Variants of a minibinder against ribosome maturation factor RimM

The target is bacterial ribosome maturation factor RimM: MTGLRQQGEADSAGVPLVPTESRQLLVGRILRAHGLKGEVVVDLLSSEPEVRLAAGAELETAKGALRVGSSRPFQQKWLVVFAGVGTREAAEALKGTELRAEPIDDPDALWVHDLVGAVVVETDGTARGVVREVLPNPAADLLELDGGALVPVNFVVGWEGDGDDRRLVIDPPAGLFDL

The starting binder is: MEYFIFNKVKGYLLANPNADIETLKIILEIVGEDIRKRFPDLSEKEYLRAKKIAFIDILALHEALFKGMPWRKLKY

Predicted structure:
């Protein structure tokens, strides 16, 4: 747990470099100023505008954070007023600015690096093994357990417990493990 | 081979949207025959693994197509 902030760049012979905006995602780009009162046109790359462009949301840039004052749809893009940007000249200075933000916390997300090594139990508590590998498959990605069983990720309910003692809970149809 | 199995399973399931367990077993056997025709040089071990993949695909796709189970995406 203590070293979790590192993003797995440690495969080189030297000391791994951790980016200064570690875990920041590119979520959009300011294209141009709009009008005379500091609005900018934003090309939002994220599918989550209700989070990324909510009033009060903060987006990181190379020159510091910008806080959203308001936003509205505009021709398949977004018009955004950022706090402290109240003139066209200030808005024009932002042209080309990349907008970054932390990943949205999704408690249902299944991260491959968390899955490998996870203890797998059914909803009734029956232990089924430990995930050895995650295999791509067109119908559903598969968890390969240490006994050789294959579990489609579609049947994962989620995590139970906290920290290193948590277990991956599955609810497969009867018979999956009788093969 | 995995896309061949996927496309066959999906096709049979869509053609049988009310399949009960016995129909799903029949689909598995038919996909097994399709695998042997398409890949005639598989060893018995490789064939059994392919058929296991087909069974798993039937379970996953049946739930996804007809029971409203959401697709799960893994993240890296």
């Amino acid at each position: 747990m203590t070293g979790l902030r590192q993003q797995g760049e440690a495969d080189s012979a030297g000391v791994p470099l951790v980016p200064t905006e570690s875990r920041q995602l590119l979520v959009g780009r300011i294209l141009r100023a709009h009008g005379l009162k500091g609005e900018v046109v934003v090309d939002l790359l994220s599918s989550e505008p209700e989070v990324r462009l909510a009033a009060g949301a903060e987006l990181e840039t190379a020159k510091g954070a910008l806080r959203v004052g308001s936003s509205r749809p505009f021709q398949q893009k977004w018009l955004v007023v950022f706090a402290g940007v109240g003139t066209r000249e200030a808005a024009e200075a932002l042209k080309g600015t990349e907008l970054r933000a932390e990943p949205i916390d999704d408690p249902d997300a299944l991260w491959v690096h968390d899955l490998v090594g996870a203890v797998v139990v059914e909803t009734d508590g029956t232990a089924r093994g430990v995930v050895r590998e995650v295999l791509p498959n067109p119908a559903a990605d598969l968890l390969e357990l240490d006994g050789g069983a294959l579990v489609p990720v579609n049947f994962v309910v989620g995590w139970e417990g906290d920290g290193d003692d948590r277990r991956l809970v599955i609810d497969p149809p009867a018979g999956l493990f009788d093969l | 081979m995995e896309y061949f199995i996927f496309n066959k399973v999906k096709g049979y399931l869509l053609a049988n949207p009310n399949a009960d367990i016995e129909t799903l077993k029949i689909i598995l056997e038919i996909v097994g025959e399709d695998i042997r025709k398409r890949f005639p040089d598989l060893s018995e071990k490789e064939y059994l693994r392919a058929k296991k993949i087909a069974f798993i695909d039937i379970l996953a796709l049946h739930e996804a197509l007809f029971k409203g189970m959401p697709w799960r995406k893994l993240k890296y």

All structures and effects described here come from comparing computed models, and none has been measured.

Design 1. R72V alters the binder's C-terminal loop, where the arginine hydrogen-bonds to the target backbone at D108, V156 and V157 and lies against L110, V153, N154 and V156. Predicted binding is essentially unaffected. The valine retains only target V153 and N154, which suggests that the arginine's hydrogen bonds bring little net benefit. The starting binder remains the parent.

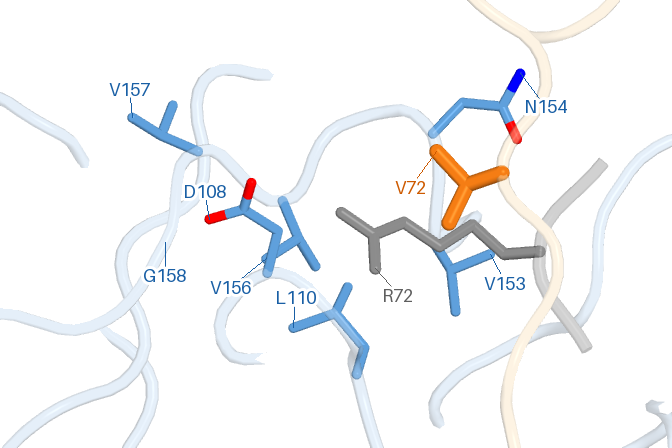
R72V, with the old side chain in gray, the new one in orange and target residues, including D108, V153, N154 and V156, in blue. Dashes in these pictures mark polar contacts in a single prediction; the text follows the consensus of the predictions, so the two can differ.

Design 2. K52M and Y76L are made together. Binder K52, in helix 3, rests against target L150 and L179, while the terminal Y76 meets target V112. In a word, the prediction is worse. The binder cannot be placed with confidence, so the new contacts are unknown and neither replacement can be singled out. Both are dropped.

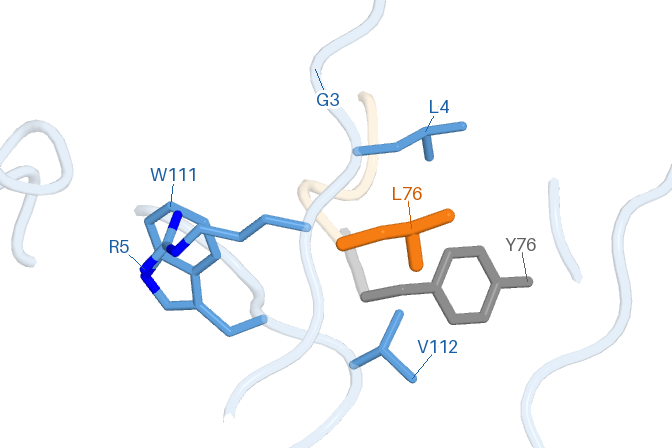
Y76L, shown with target G3, L4, R5, W111 and V112.

Design 3. R49L replaces a helix 3 arginine that only grazes target L135. Should it be made, recognition of the target is expected to continue much as before. The leucine finds no lasting partner, and binder W71 loses its contact with target A139. Position 49 appears to contribute little in this pose, and the parent is kept.

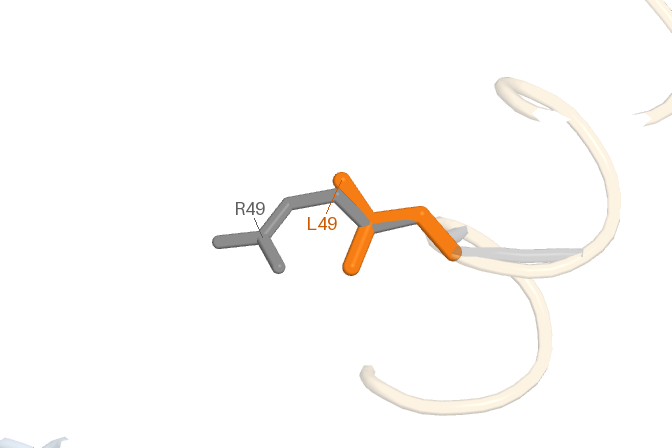
R49L, with the old binder superimposed on the new pose and no target residue near enough to draw.

Design 4. Here I56A is examined, at a helix 3 position that sits against L150 and P152 of a target strand. Predicted binding is greatly enhanced. The alanine touches only P152, while binder P70 gains a backbone hydrogen bond to target N154 and binder R72 loses contact with target V153. The branched isoleucine is probably too bulky here, and a methyl group may let the helix and the following loop settle more favorably. This design becomes the parent.

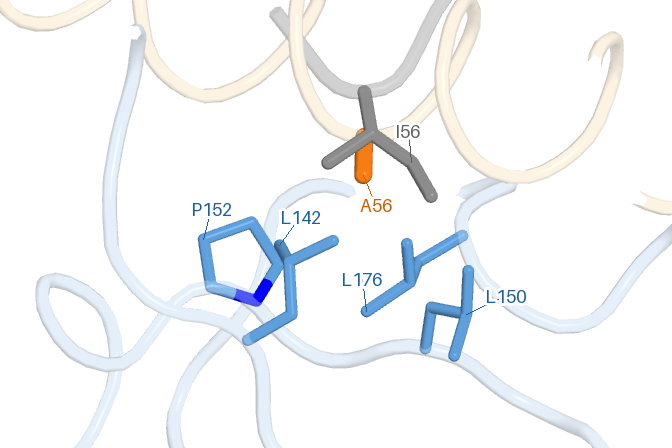
I56A, shown with target L142, L150, P152 and L176.

Design 5. W71F shrinks an aromatic residue of the binder's C-terminal loop that brushes target A139 and N154. The computed effect is best summed up as neutral. The phenylalanine keeps a light touch on N154. The backbone hydrogen bond from binder P70 to target N154 disappears, and one forms between binder L74 and target S47. Neither ring seems engaged enough for its size to matter, and the parent stays.

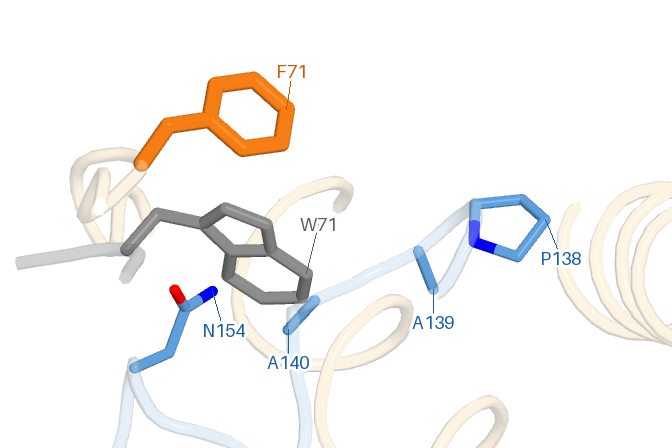
W71F, shown with target P138, A139, A140 and N154.

Design 6. R49E reverses the charge of the helix 3 arginine, which in the current parent forms a salt bridge with target E144. With this replacement, recognition is predicted to deteriorate. The glutamate puts a negative charge close to E144. Because leucine is tolerated in design 3, although on a parent lacking the bridge, repulsion may matter at least as much as the lost pairing. R49 is retained.

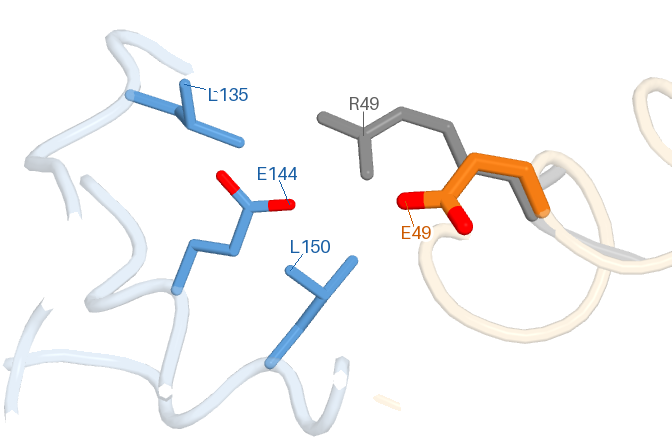
R49E, shown with target L135, E144 and L150.

Design 7. W71H and L74M are examined together in the C-terminal loop. Binder W71 skims target A139 and N154, whereas binder L74 nestles among target L110, V112, L115, D141 and V153. Modelled binding is greatly diminished. No reliable pose emerges, so contacts cannot explain the loss. Disturbing the leucine's fit in its largely hydrophobic pocket is a plausible cause, but the more polar histidine may also contribute. Neither is carried forward.

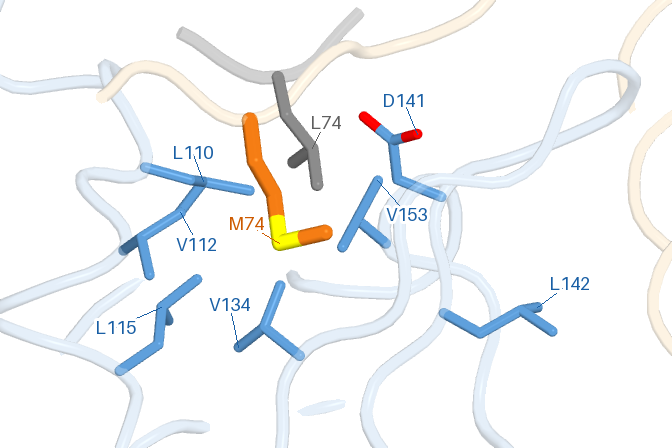
L74M, shown with target residues including L110, V112, L115 and V153.

Design 8. E2A truncates a glutamate at the start of helix 1 that leans on target P138. In short, the prediction is far worse. The alanine has no stable contact, and binder F6 and L61 lose their hold on target P138 and A139, respectively. New contacts pair binder I21 with target P173 and binder W71 with target A140, and binder K25 forms a salt bridge with target D178. These apparently fail to offset the looser grip on the P138 loop. The parent is unchanged.

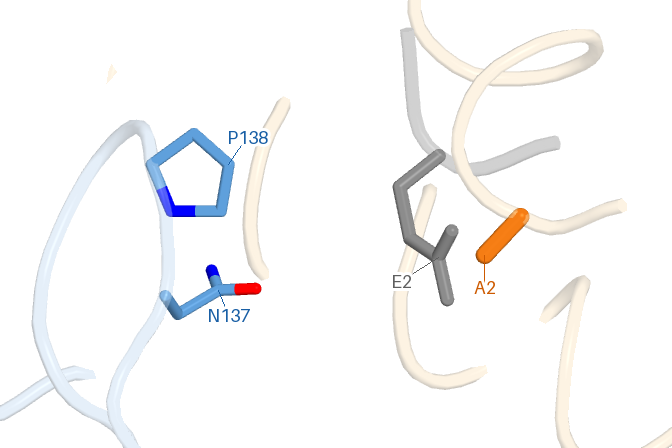
E2A, shown with target N137 and P138.

Design 9. A64I in helix 3 and K73F in the C-terminal loop replace residues that have no consistent contact with the target. Should both be made, recognition is expected to improve. Binder I64 just reaches target A139 and N154, while F73 lies against target P49 and the stretch from P138 to D141. The ring's broad contact is the likelier source of the gain, although this design does not separate the two. Both pass into the new parent.

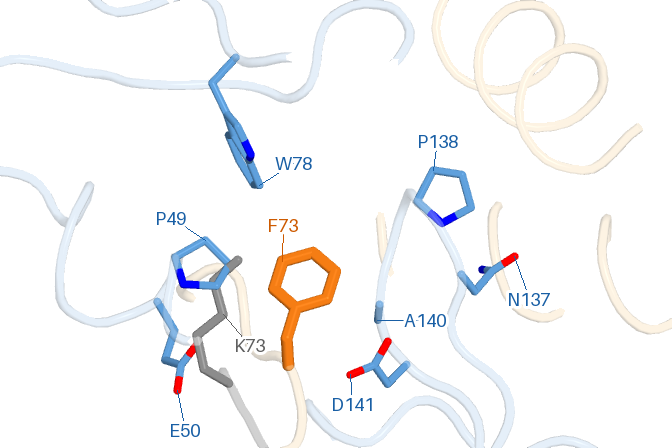
K73F, with the old binder superimposed on the new pose and target residues including P49, P138, A140 and D141.

Design 10. F55L is combined with the reversion I64A, both in helix 3. In the parent, F55 contacts target L179, and I64 lightly touches target A139 and N154. Predicted binding is about the same. Binder L55 meets target L176 and L179, and A64 makes no persistent contact. This fits the idea that F73 supplies the gain in design 9, unless the present replacements offset each other. The parent keeps F55 and I64.

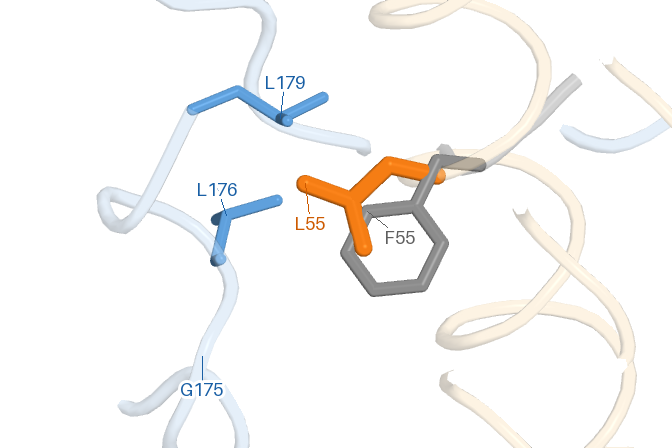
F55L, shown with target G175, L176 and L179.

Design 11. Y3E puts an acid in place of a helix 1 tyrosine that rests on target Q76 and P138. In a word, the modelled effect is neutral. The glutamate retains only a glancing contact with P138, so the aromatic ring appears dispensable. The replacement is not adopted.

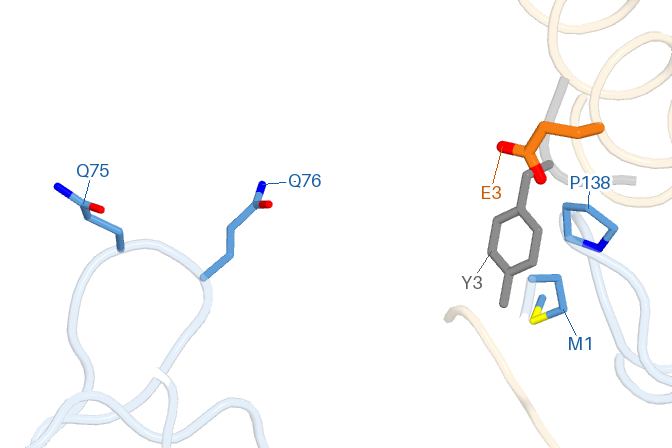
Y3E, shown with target M1, Q75, Q76 and P138.

Design 12. A56Y and M69W enlarge two binder side chains. A56 in helix 3 faces target P152, and M69 in the loop lies over target N154 and F155. If both are made, recognition is predicted to deteriorate sharply. The tyrosine reaches target L150, P152, L176 and L179, the tryptophan keeps only N154, and the binder shifts. Binder I64 settles against N154, but R49 loses its salt bridge to target E144, K52 its hydrogen bond to the target G148 backbone, and L59 its contact with target L176. Crowding at position 56 would agree with design 4, though M69W may share the blame. Both are discarded.

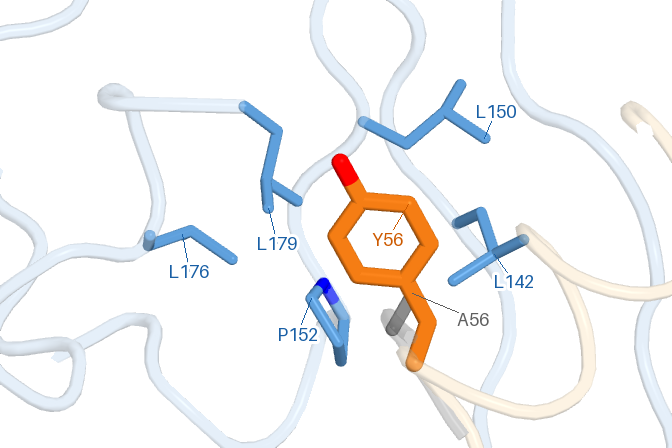
A56Y, shown with target L142, L150, P152, L176 and L179.

Design 13. Here F55N is examined, exchanging the helix 3 ring that contacts target L179 for a small amide. Predicted binding is enhanced. The asparagine still touches L179 and adds a hydrogen bond to the backbone of target G175. Neither a phenylalanine nor a leucine side chain can make that bond, which probably explains the advantage. This design becomes the parent.

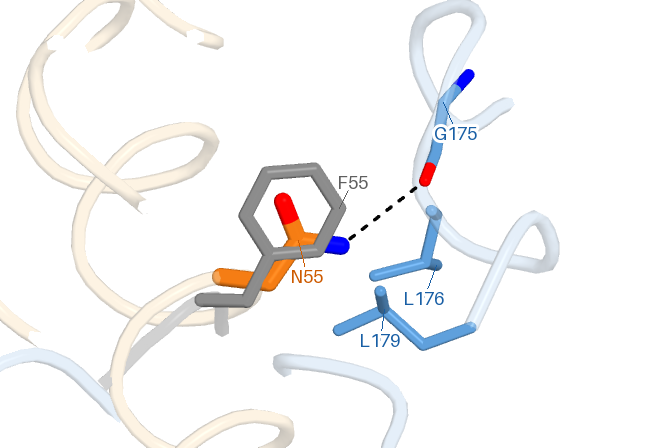
F55N, shown with target G175, L176 and L179.

Design 14. E2L and Y3L change neighboring helix 1 residues that both lie against target P138. The predicted outcome can be summed up as neutral. Binder L2 maintains the P138 contact, while L3 only grazes it. Set beside E2A, this suggests that position 2 needs enough length to reach the proline more than it needs a charge. The parent is retained.

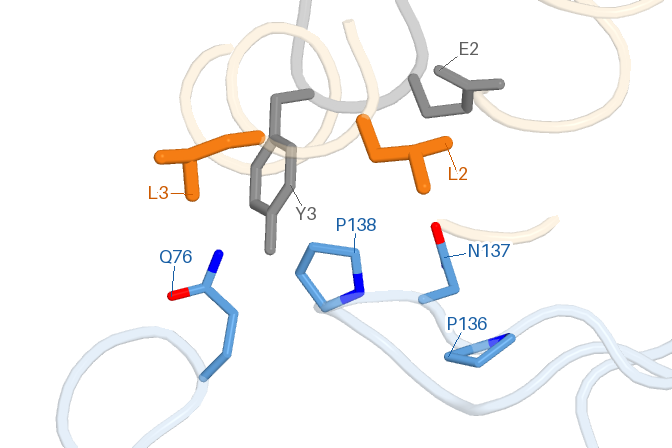
E2L and Y3L, shown with target Q76, P136, N137 and P138.

Design 15. L28G removes a helix 2 side chain that touches target L179. It is paired with D57K, at a helix 3 aspartate that hydrogen-bonds to target N137 and abuts A139. Should both be made, recognition is expected to deteriorate markedly. The glycine has no regular partner, and the lysine bonds instead to the backbone of target P138. Binder I53 and A60 gain contact with target L142 and F155, respectively, but binder K52 parts from L179, L59 from F155, and N55 loses its bond to G175. A helix weakened by glycine and the loss of the N137 bond are both plausible causes and cannot be told apart. Neither replacement is kept.

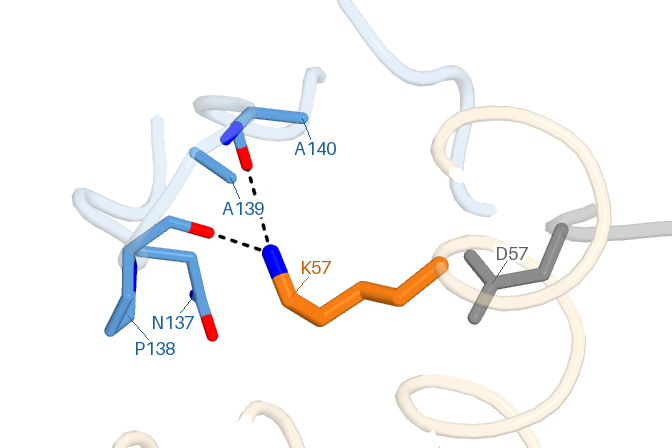
D57K, shown with target N137, P138, A139 and A140.

The best overall is design 13, which carries F55N, I56A, A64I and K73F. Its interface is modelled with confidence, and it is predicted to bind far better than the starting binder. Its sequence is: MEYFIFNKVKGYLLANPNADIETLKIILEIVGEDIRKRFPDLSEKEYLRAKKIANADILALHEILFKGMPWRFLKY

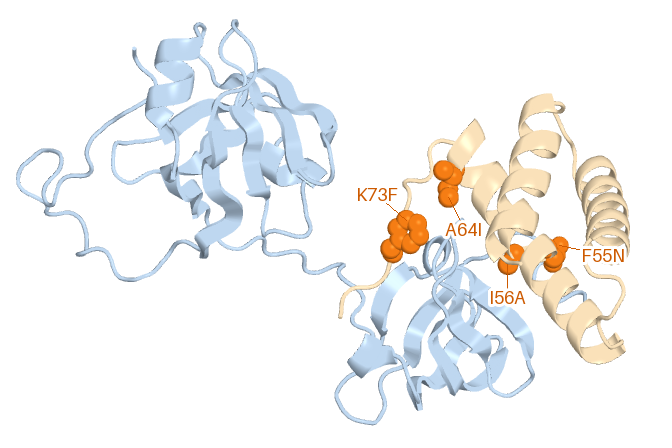
The whole final complex, with the target in pale blue, the binder in pale orange and the side chains that differ from the start as orange spheres.

The predictions favor a binder that sets helix 3 closely against target L150 and P152 and spreads its C-terminal loop over the adjoining surface. On that helix, they favor a small residue at position 56, the clearest single gain, and an asparagine at 55 that can bond to the target G175 backbone. Binder R49 complements target E144, D57 bonds to target N137, and L59 covers target F155, P173 and L176, although D57 is never varied alone and L59 not at all.

In the binder's loop, the models favor an aromatic residue at 73 against target A139 to D141, with the caveat that it arrives together with I64. They also support keeping L74 in its hydrophobic pocket, next to the backbone pairing of binder K75 with target L110 and V112. In helix 1, position 2 appears to need a side chain that reaches target P138, and either glutamate or leucine serves. Binder positions 3, 71 and 72 each tolerate a smaller residue.

The predictions argue against bulk at binder position 56, an acid at 49 and alanine at 2. They also disfavor K52M with Y76L, W71H with L74M, A56Y with M69W, and L28G with D57K, each judged only as a pair.